Designing a nanobody against a Streptococcus equi DUF1700 protein

The target is a DUF1700 domain-containing protein from Streptococcus equi, possibly just one domain of it.

Target sequence: MTKQDFLDKLKQQINHLPQKDYQEIIDHFTEYFDEAGPDHEQAILKELGNPEDIAKELLKALDLPEKNRRR

Its site is mostly helical, mixing greasy and aromatic side chains with acidic ones. The binder is a 117-residue nanobody with three binding loops, CDR1 to CDR3.

Starting sequence: QVQLVESGGGLVQAGGSLRLSCAASGISLMLNDLAWYRQDPGKQRALVARINMLGRAKYDDSVKGRFTISRDNAKNTVHLQMNSLKPEDTAVYYCNAEAPFTDAEYWGQGTQVTVSS

This is the structural model for those sequences.
């Protein structure tokens, strides 16, 4: 899995959020990869794991609505 | 090697102010929840303030309105502004970083805050 694949899947899991929260989250992860640099990209991807699981934990940690909370 | 280093503690008169700083090396704090804890002799560490990666802060009731936690991702730091200090605020203060996505948790060595009357 590449950095771009991870970010694309993360976007799909949080695209229900208001634009400000969505963009802030994506910008945070983008900056996190950029600061680490390409040599650390694969280690970060392995540590983070499945982007769907990361999205669930992220939304809980930030007190943001989970996807599919609608009835 | 991951390291958190606190600074800015010391002796201050009641009613005074201090600003604690915590600098990280070996990790980026960007995806971490950050916190300040205090420890009294013989007791477990107690939460004083926390701030998540989007900058939302929560405080122990005893410090609300007096203390402000903030983070500076560009400098890889977290801070605690301590105003209107009381002798009861005397403790060792610890910086904490916790990754919500892993079991990783990091602590500083602590900095002494002493408030004299």
């Amino acid at each position: 899995m590449t950095k771009q694949d991870f970010l694309d899947k993360l976007k799909q899991q949080i695209n229900h959020l208001p634009q400000k929260d969505y963009q802030e989250i994506i910008d945070h992860f983008t900056e996190y990869f950029d600061e680490a640099g390409p040599d650390h990209e694969q280690a970060i991807l392995k540590e983070l794991g499945n982007p769907e699981d990361i999205a669930k934990e992220l939304l809980k940690a930030l007190d943001l609505p989970e996807k599919n909370r609608r009835r | 090697q991951v390291q958190l280093v606190e600074s800015g503690g010391g002796l201050v008169q009641a009613g005074g102010s201090l600003r604690l700083s915590c600098a990280a090396s070996g990790i980026s704090l960007m995806l971490n929840d950050l916190a300040w804890y205090r420890q009294d002799p013989g007791k477990q560490r107690a939460l004083v303030a926390r701030i998540n990666m989007l900058g939302r802060a929560k405080y122990d009731d005893s410090v609300k309105g007096r203390f402000t936690i903030s983070r500076d991702n560009a400098k890889n730091t977290v801070h605690l502004q301590m105003n209107s200090l009381k002798p009861e605020d005397t403790a060792v203060y610890y910086c904490n970083a916790e990754a919500p996505f892993t079991d990783a948790e990091y602590w500083g060595q602590g900095t002494q805050v002493t408030v004299s009357s």

Numbering is sequential along each chain, without an antibody scheme. All structures and binding effects here are computed, not measured, and may be mistaken. Each candidate makes swaps in the working design, the best binder so far, and is compared with it.

1. Up, down or flat: what do L54M and P100A do to binding? Prediction: sharply down. Binder L54 in CDR2 rests against target E24 and L62, and P100 in CDR3 against target A61. The candidate has no reliable pose, so neither swap can be singled out.

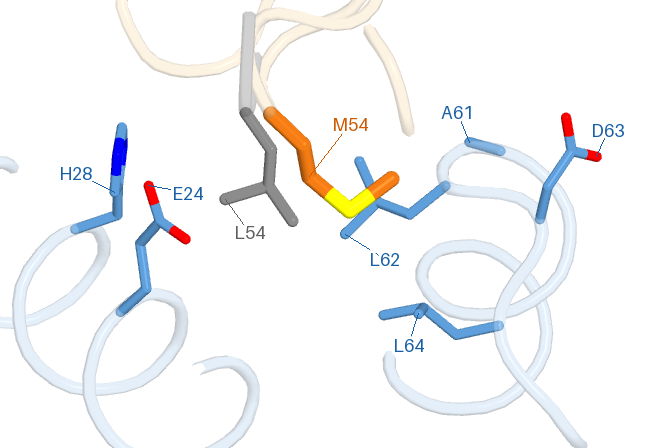
L54M laid onto the earlier pose near target E24 and L62, with the old side chain gray, the new one orange and target residues blue. The close-ups each come from a single predicted structure, whose polar contacts are dashed; some don't hold up in repeat predictions, and the text doesn't count them.

2. Is binding diminished by L31V? Prediction: yes, diminished. In CDR1, leucine meets the target's aromatic F29 and Y32. Valine keeps only Y32, probably because it is a carbon shorter.

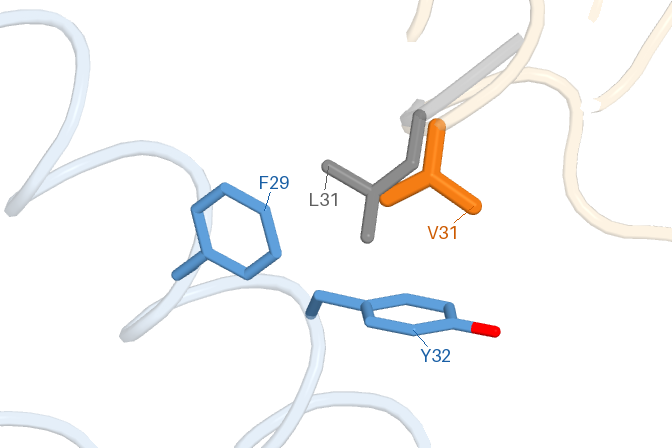
L31V beside target F29 and Y32.

3. Would F101T make a stronger or a weaker binder? Prediction: weaker, it seems. The CDR3 phenylalanine covers target F29, I54, E57 and L58, while threonine reaches only I54. Binder M53 picks up F29, but the greasy patch is apparently left underfilled.

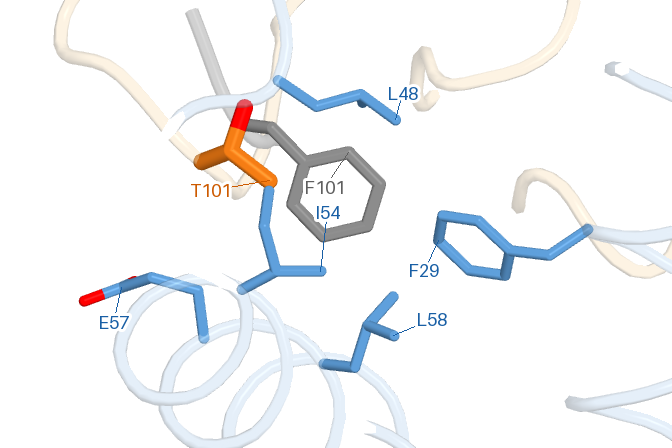
F101T with target F29, I54, E57 and L58.

4. Would you say A99G with P100L improves on the working design? Prediction: yes, an improvement. CDR3 position 99 has no steady target contact before or after, and leucine only grazes target E57 and A61, where proline rested on A61. These contacts do not explain the gain, though a more flexible loop might. Both swaps carry forward.

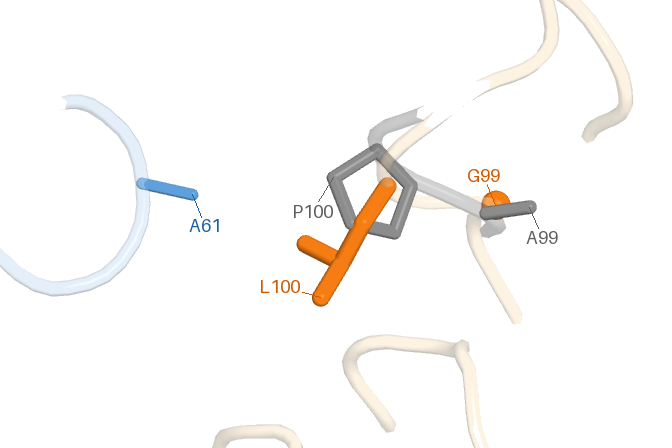
P100L and A99G near target A61.

5. Does M30R with N32A retain, exceed or fall short of the working design's binding? Prediction: it falls far short. In CDR1, M30 lies against target H28, E31 and Y32, with a backbone hydrogen bond to H28. Arginine gains a salt bridge to target E35 but leaves H28, and binder R56 loses its bridge to target E24. Position 32 makes no steady contact either way. The new charge pair seems poor compensation, though the swaps are not separated.

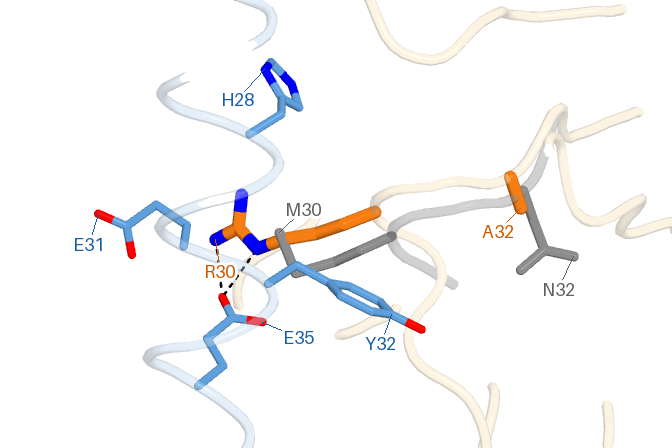
M30R and N32A with target H28, E31, Y32 and E35.

6. Does binding go up, go down or stay flat with M30R and A104Q? Prediction: far down. Binder A104 in CDR3 has no steady contact to lose, whereas M30 holds target H28. No dependable pose emerges. Suspicion falls on the arginine, shared with the previous candidate, although it is never tested alone.

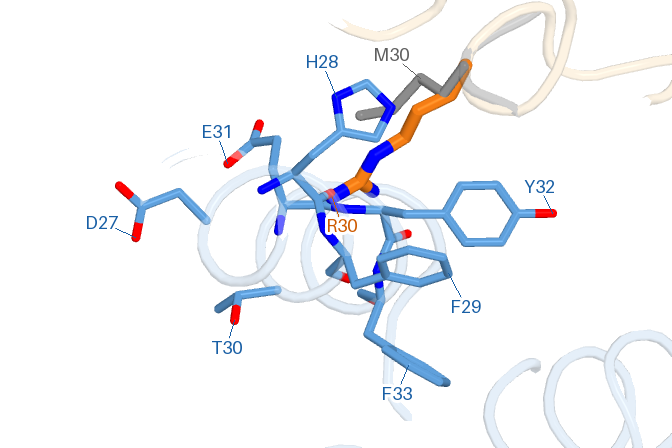
M30R laid onto the earlier pose near target H28, E31 and Y32.

7. Does L31P diminish binding? Prediction: yes, greatly. Leucine sits against target F29 and Y32; with proline, the complex cannot be modelled with confidence. Proline shortens the side chain and constrains the backbone, which may distort CDR1.

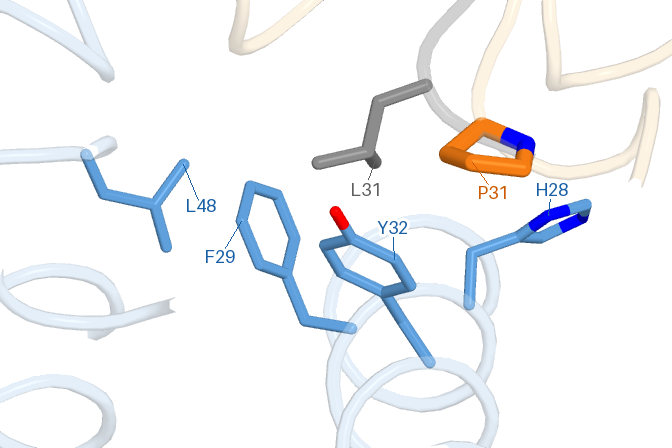
L31P near target F29 and Y32.

8. Stronger or weaker with N52M and L54W? Prediction: much weaker, it seems. In CDR2, N52 touches target L62, and L54 now nestles among target E24, I25, H28 and L62. The candidate finds no trustworthy pose. Larger side chains here may crowd the interface.

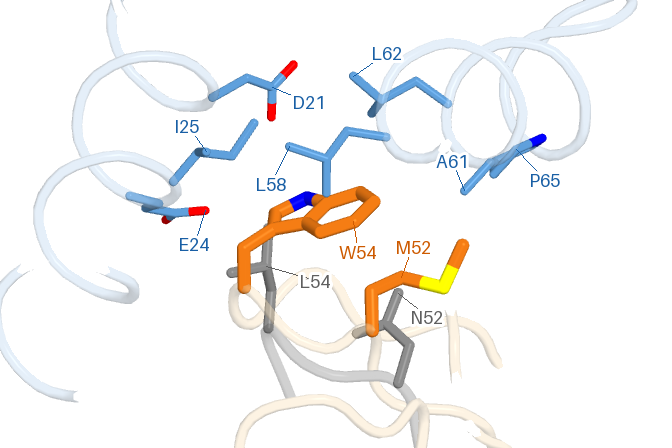
L54W and N52M near target E24, I25 and L62.

9. Can you tell me whether F101K with A104Q is an improvement? Prediction: yes, it is. Lysine gives up phenylalanine's contacts with target F29, I54, E57 and L58 and hydrogen-bonds to the backbone of target E47, which Q104 now brushes. Meanwhile binder L100 settles onto I54, E57 and L58. Leucine seems to inherit the greasy job, something the threonine candidate, with proline at 100, did not show. Both swaps are kept and share the credit.

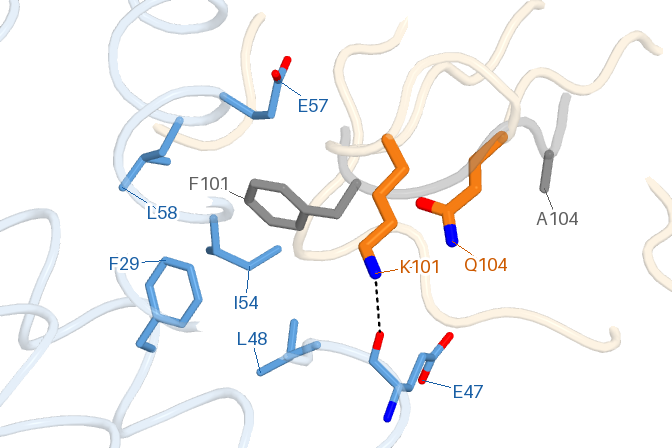
F101K and A104Q with target E47, I54, E57 and L58.

10. Does D33T match, exceed or fall short of the working design? Prediction: it exceeds it. Both side chains at this CDR1 position only skim target A61, but binder M53 gains contacts with target F29 and L62. Removing a negative charge near an acidic target may help, as may that closer fit. T33 carries forward.

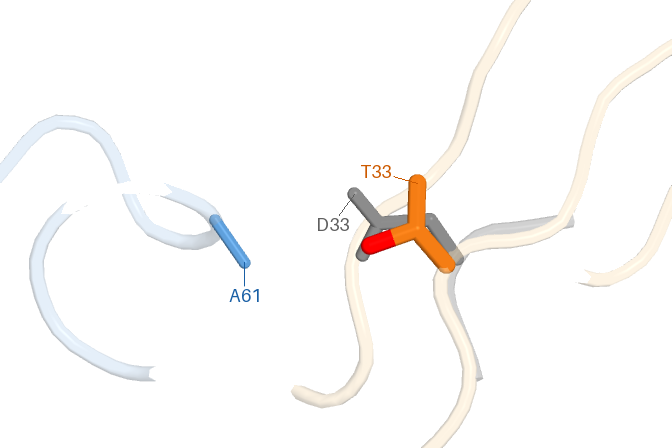
D33T beside target A61.

11. Up, down or flat for M30L with K58G? Prediction: flat. Leucine keeps methionine's contacts with target H28, E31 and Y32, though the backbone hydrogen bond goes. Glycine in CDR2 removes the salt bridge to target D63, and binder R56 loses target E24. Binder S28 gains a hydrogen bond to target E35, so gains and losses may cancel. The working design stands.

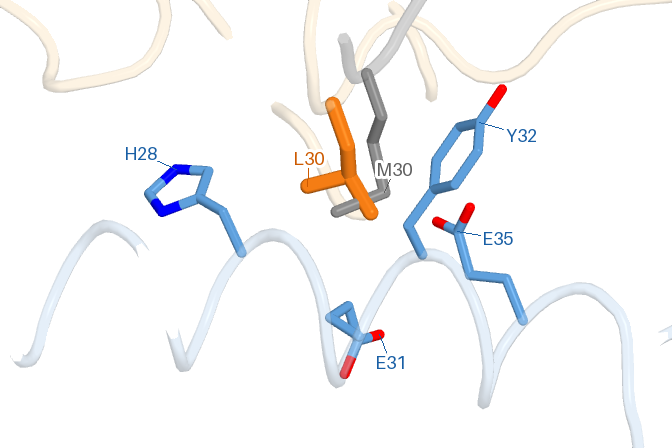
M30L with target H28, E31 and Y32.

12. Is binding diminished by R56Y with K101E? Prediction: yes, severely. R56 in CDR2 forms salt bridges with target D21 and E24; tyrosine offers just a hydrogen bond to E24. Glutamate at 101 loses the bond to target E47's backbone and scarcely meets that residue. Both swaps make the binder more negative, which probably suits this acidic surface badly.

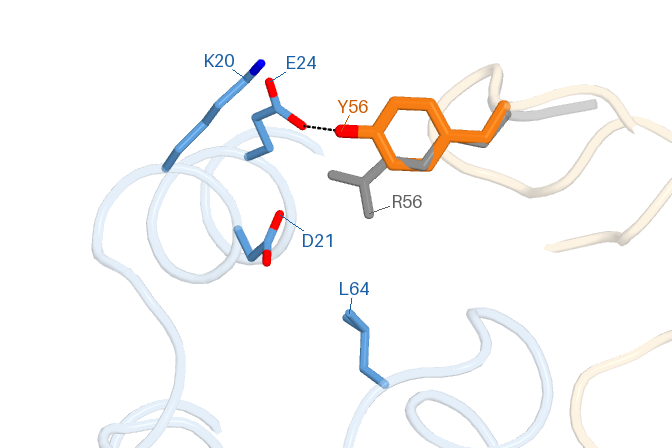
R56Y near target D21 and E24.

13. Would S28A with L100R bind more strongly or more weakly? Prediction: far more weakly, it seems. Alanine drops CDR1 serine's faint touch on target Y32. Arginine trades leucine's fit against target I54, E57 and L58 for a salt bridge to E57 and hydrogen bonds to the backbone of target E47 and L48. Binder K101 and K58 lose their bonds too. Polar links seem unable to replace greasy contact here, though S28A may contribute.

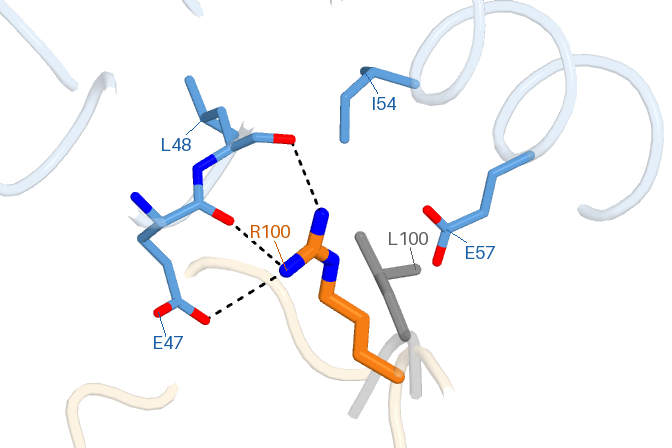
L100R with target E47, L48, I54 and E57, the old binder laid onto the new pose.

14. Would you call L54Y with R56H an improvement? Prediction: no, a large step backward. Tyrosine keeps leucine's contacts with target E24 and L62 but loses H28. Histidine, shorter than arginine and mostly uncharged, makes no steady contact, so the bridges to target D21 and E24 vanish. Either CDR2 change could be responsible.

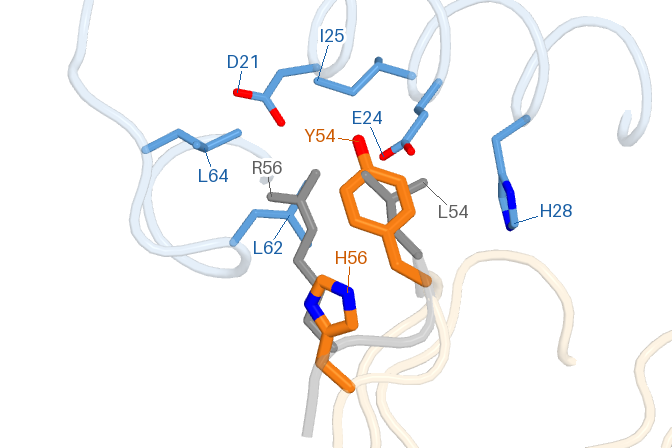
L54Y and R56H with target D21, E24, H28 and L62.

15. Does T33Y with N52M retain, exceed or fall short of the working design's binding? Prediction: it falls short by a wide margin. Binder T33 grazes target A61 and N52 leans on target L62. With both enlarged, no convincing pose appears. Crowding is plausible, but there are no new contacts to confirm it.

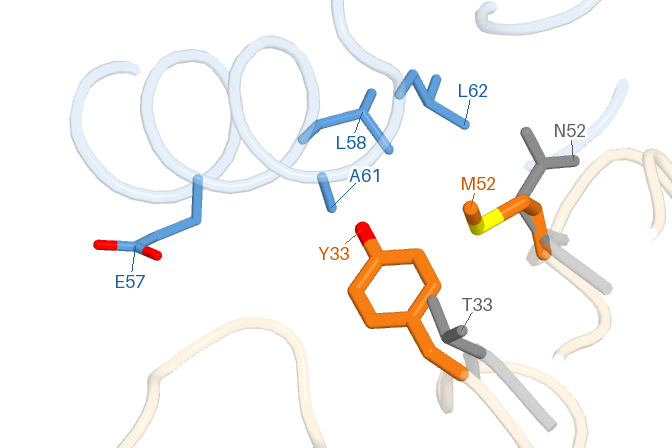
N52M and T33Y near target A61 and L62.

16. Which way does L100V move binding: up, down or flat? Prediction: down. Valine keeps target E57 and L58 but loses I54, which binder K101 now touches instead. Being greasy is apparently not enough; leucine's reach seems to matter.

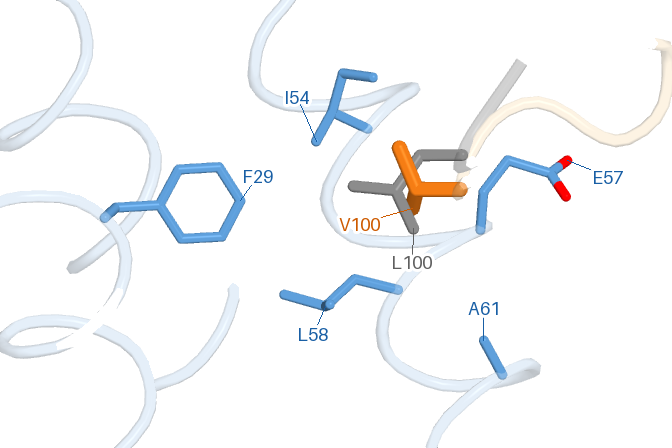
L100V with target I54, E57 and L58.

17. Is binding diminished with L31A? Prediction: yes, diminished. Where leucine presses against target F29 and Y32, alanine merely brushes Y32 and L48, and binder M53 loses target L62. As with valine, the smaller side chain probably leaves a gap.

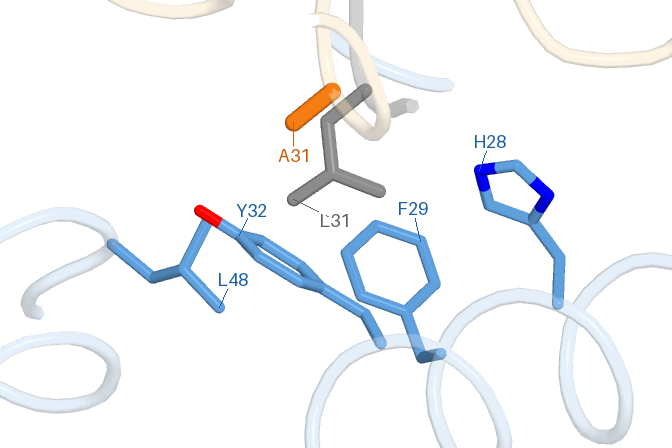
L31A with target F29, Y32 and L48.

The best design overall is candidate 10, carrying D33T, A99G, P100L, F101K and A104Q. It has a confidently modelled interface and is predicted to bind far better than the start.

Final sequence: QVQLVESGGGLVQAGGSLRLSCAASGISLMLNTLAWYRQDPGKQRALVARINMLGRAKYDDSVKGRFTISRDNAKNTVHLQMNSLKPEDTAVYYCNAEGLKTDQEYWGQGTQVTVSS

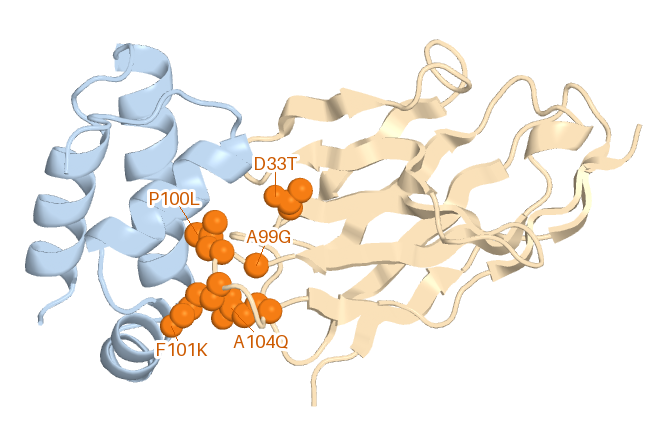
The final complex, target pale blue and binder pale orange, with side chains changed from the start as orange spheres.

What does this target want? The predictions favor a greasy core: binder L31 against target F29 and Y32, M53 against H28, F29, L58 and L62, and L100 against I54, E57 and L58. Binder position 30 seems to suit methionine or leucine against target H28, and L54 is best left beside target E24, H28 and L62.

Around that core, the predictions favor positive side chains: binder R56 at target D21 and E24, and K101 at the backbone of target E47, alongside Q104 and with L100 covering the greasy patch. Binder K58's bridge to target D63 looks more dispensable. Small, neutral threonine is preferred to aspartate at binder position 33.

The predictions argue against shortening binder L31 or L100, or placing proline at 31. On the less certain evidence of paired swaps, they also discourage arginine at 30 or 100, added bulk at 33, 52 or 54, and loss of positive charge at 56 or 101.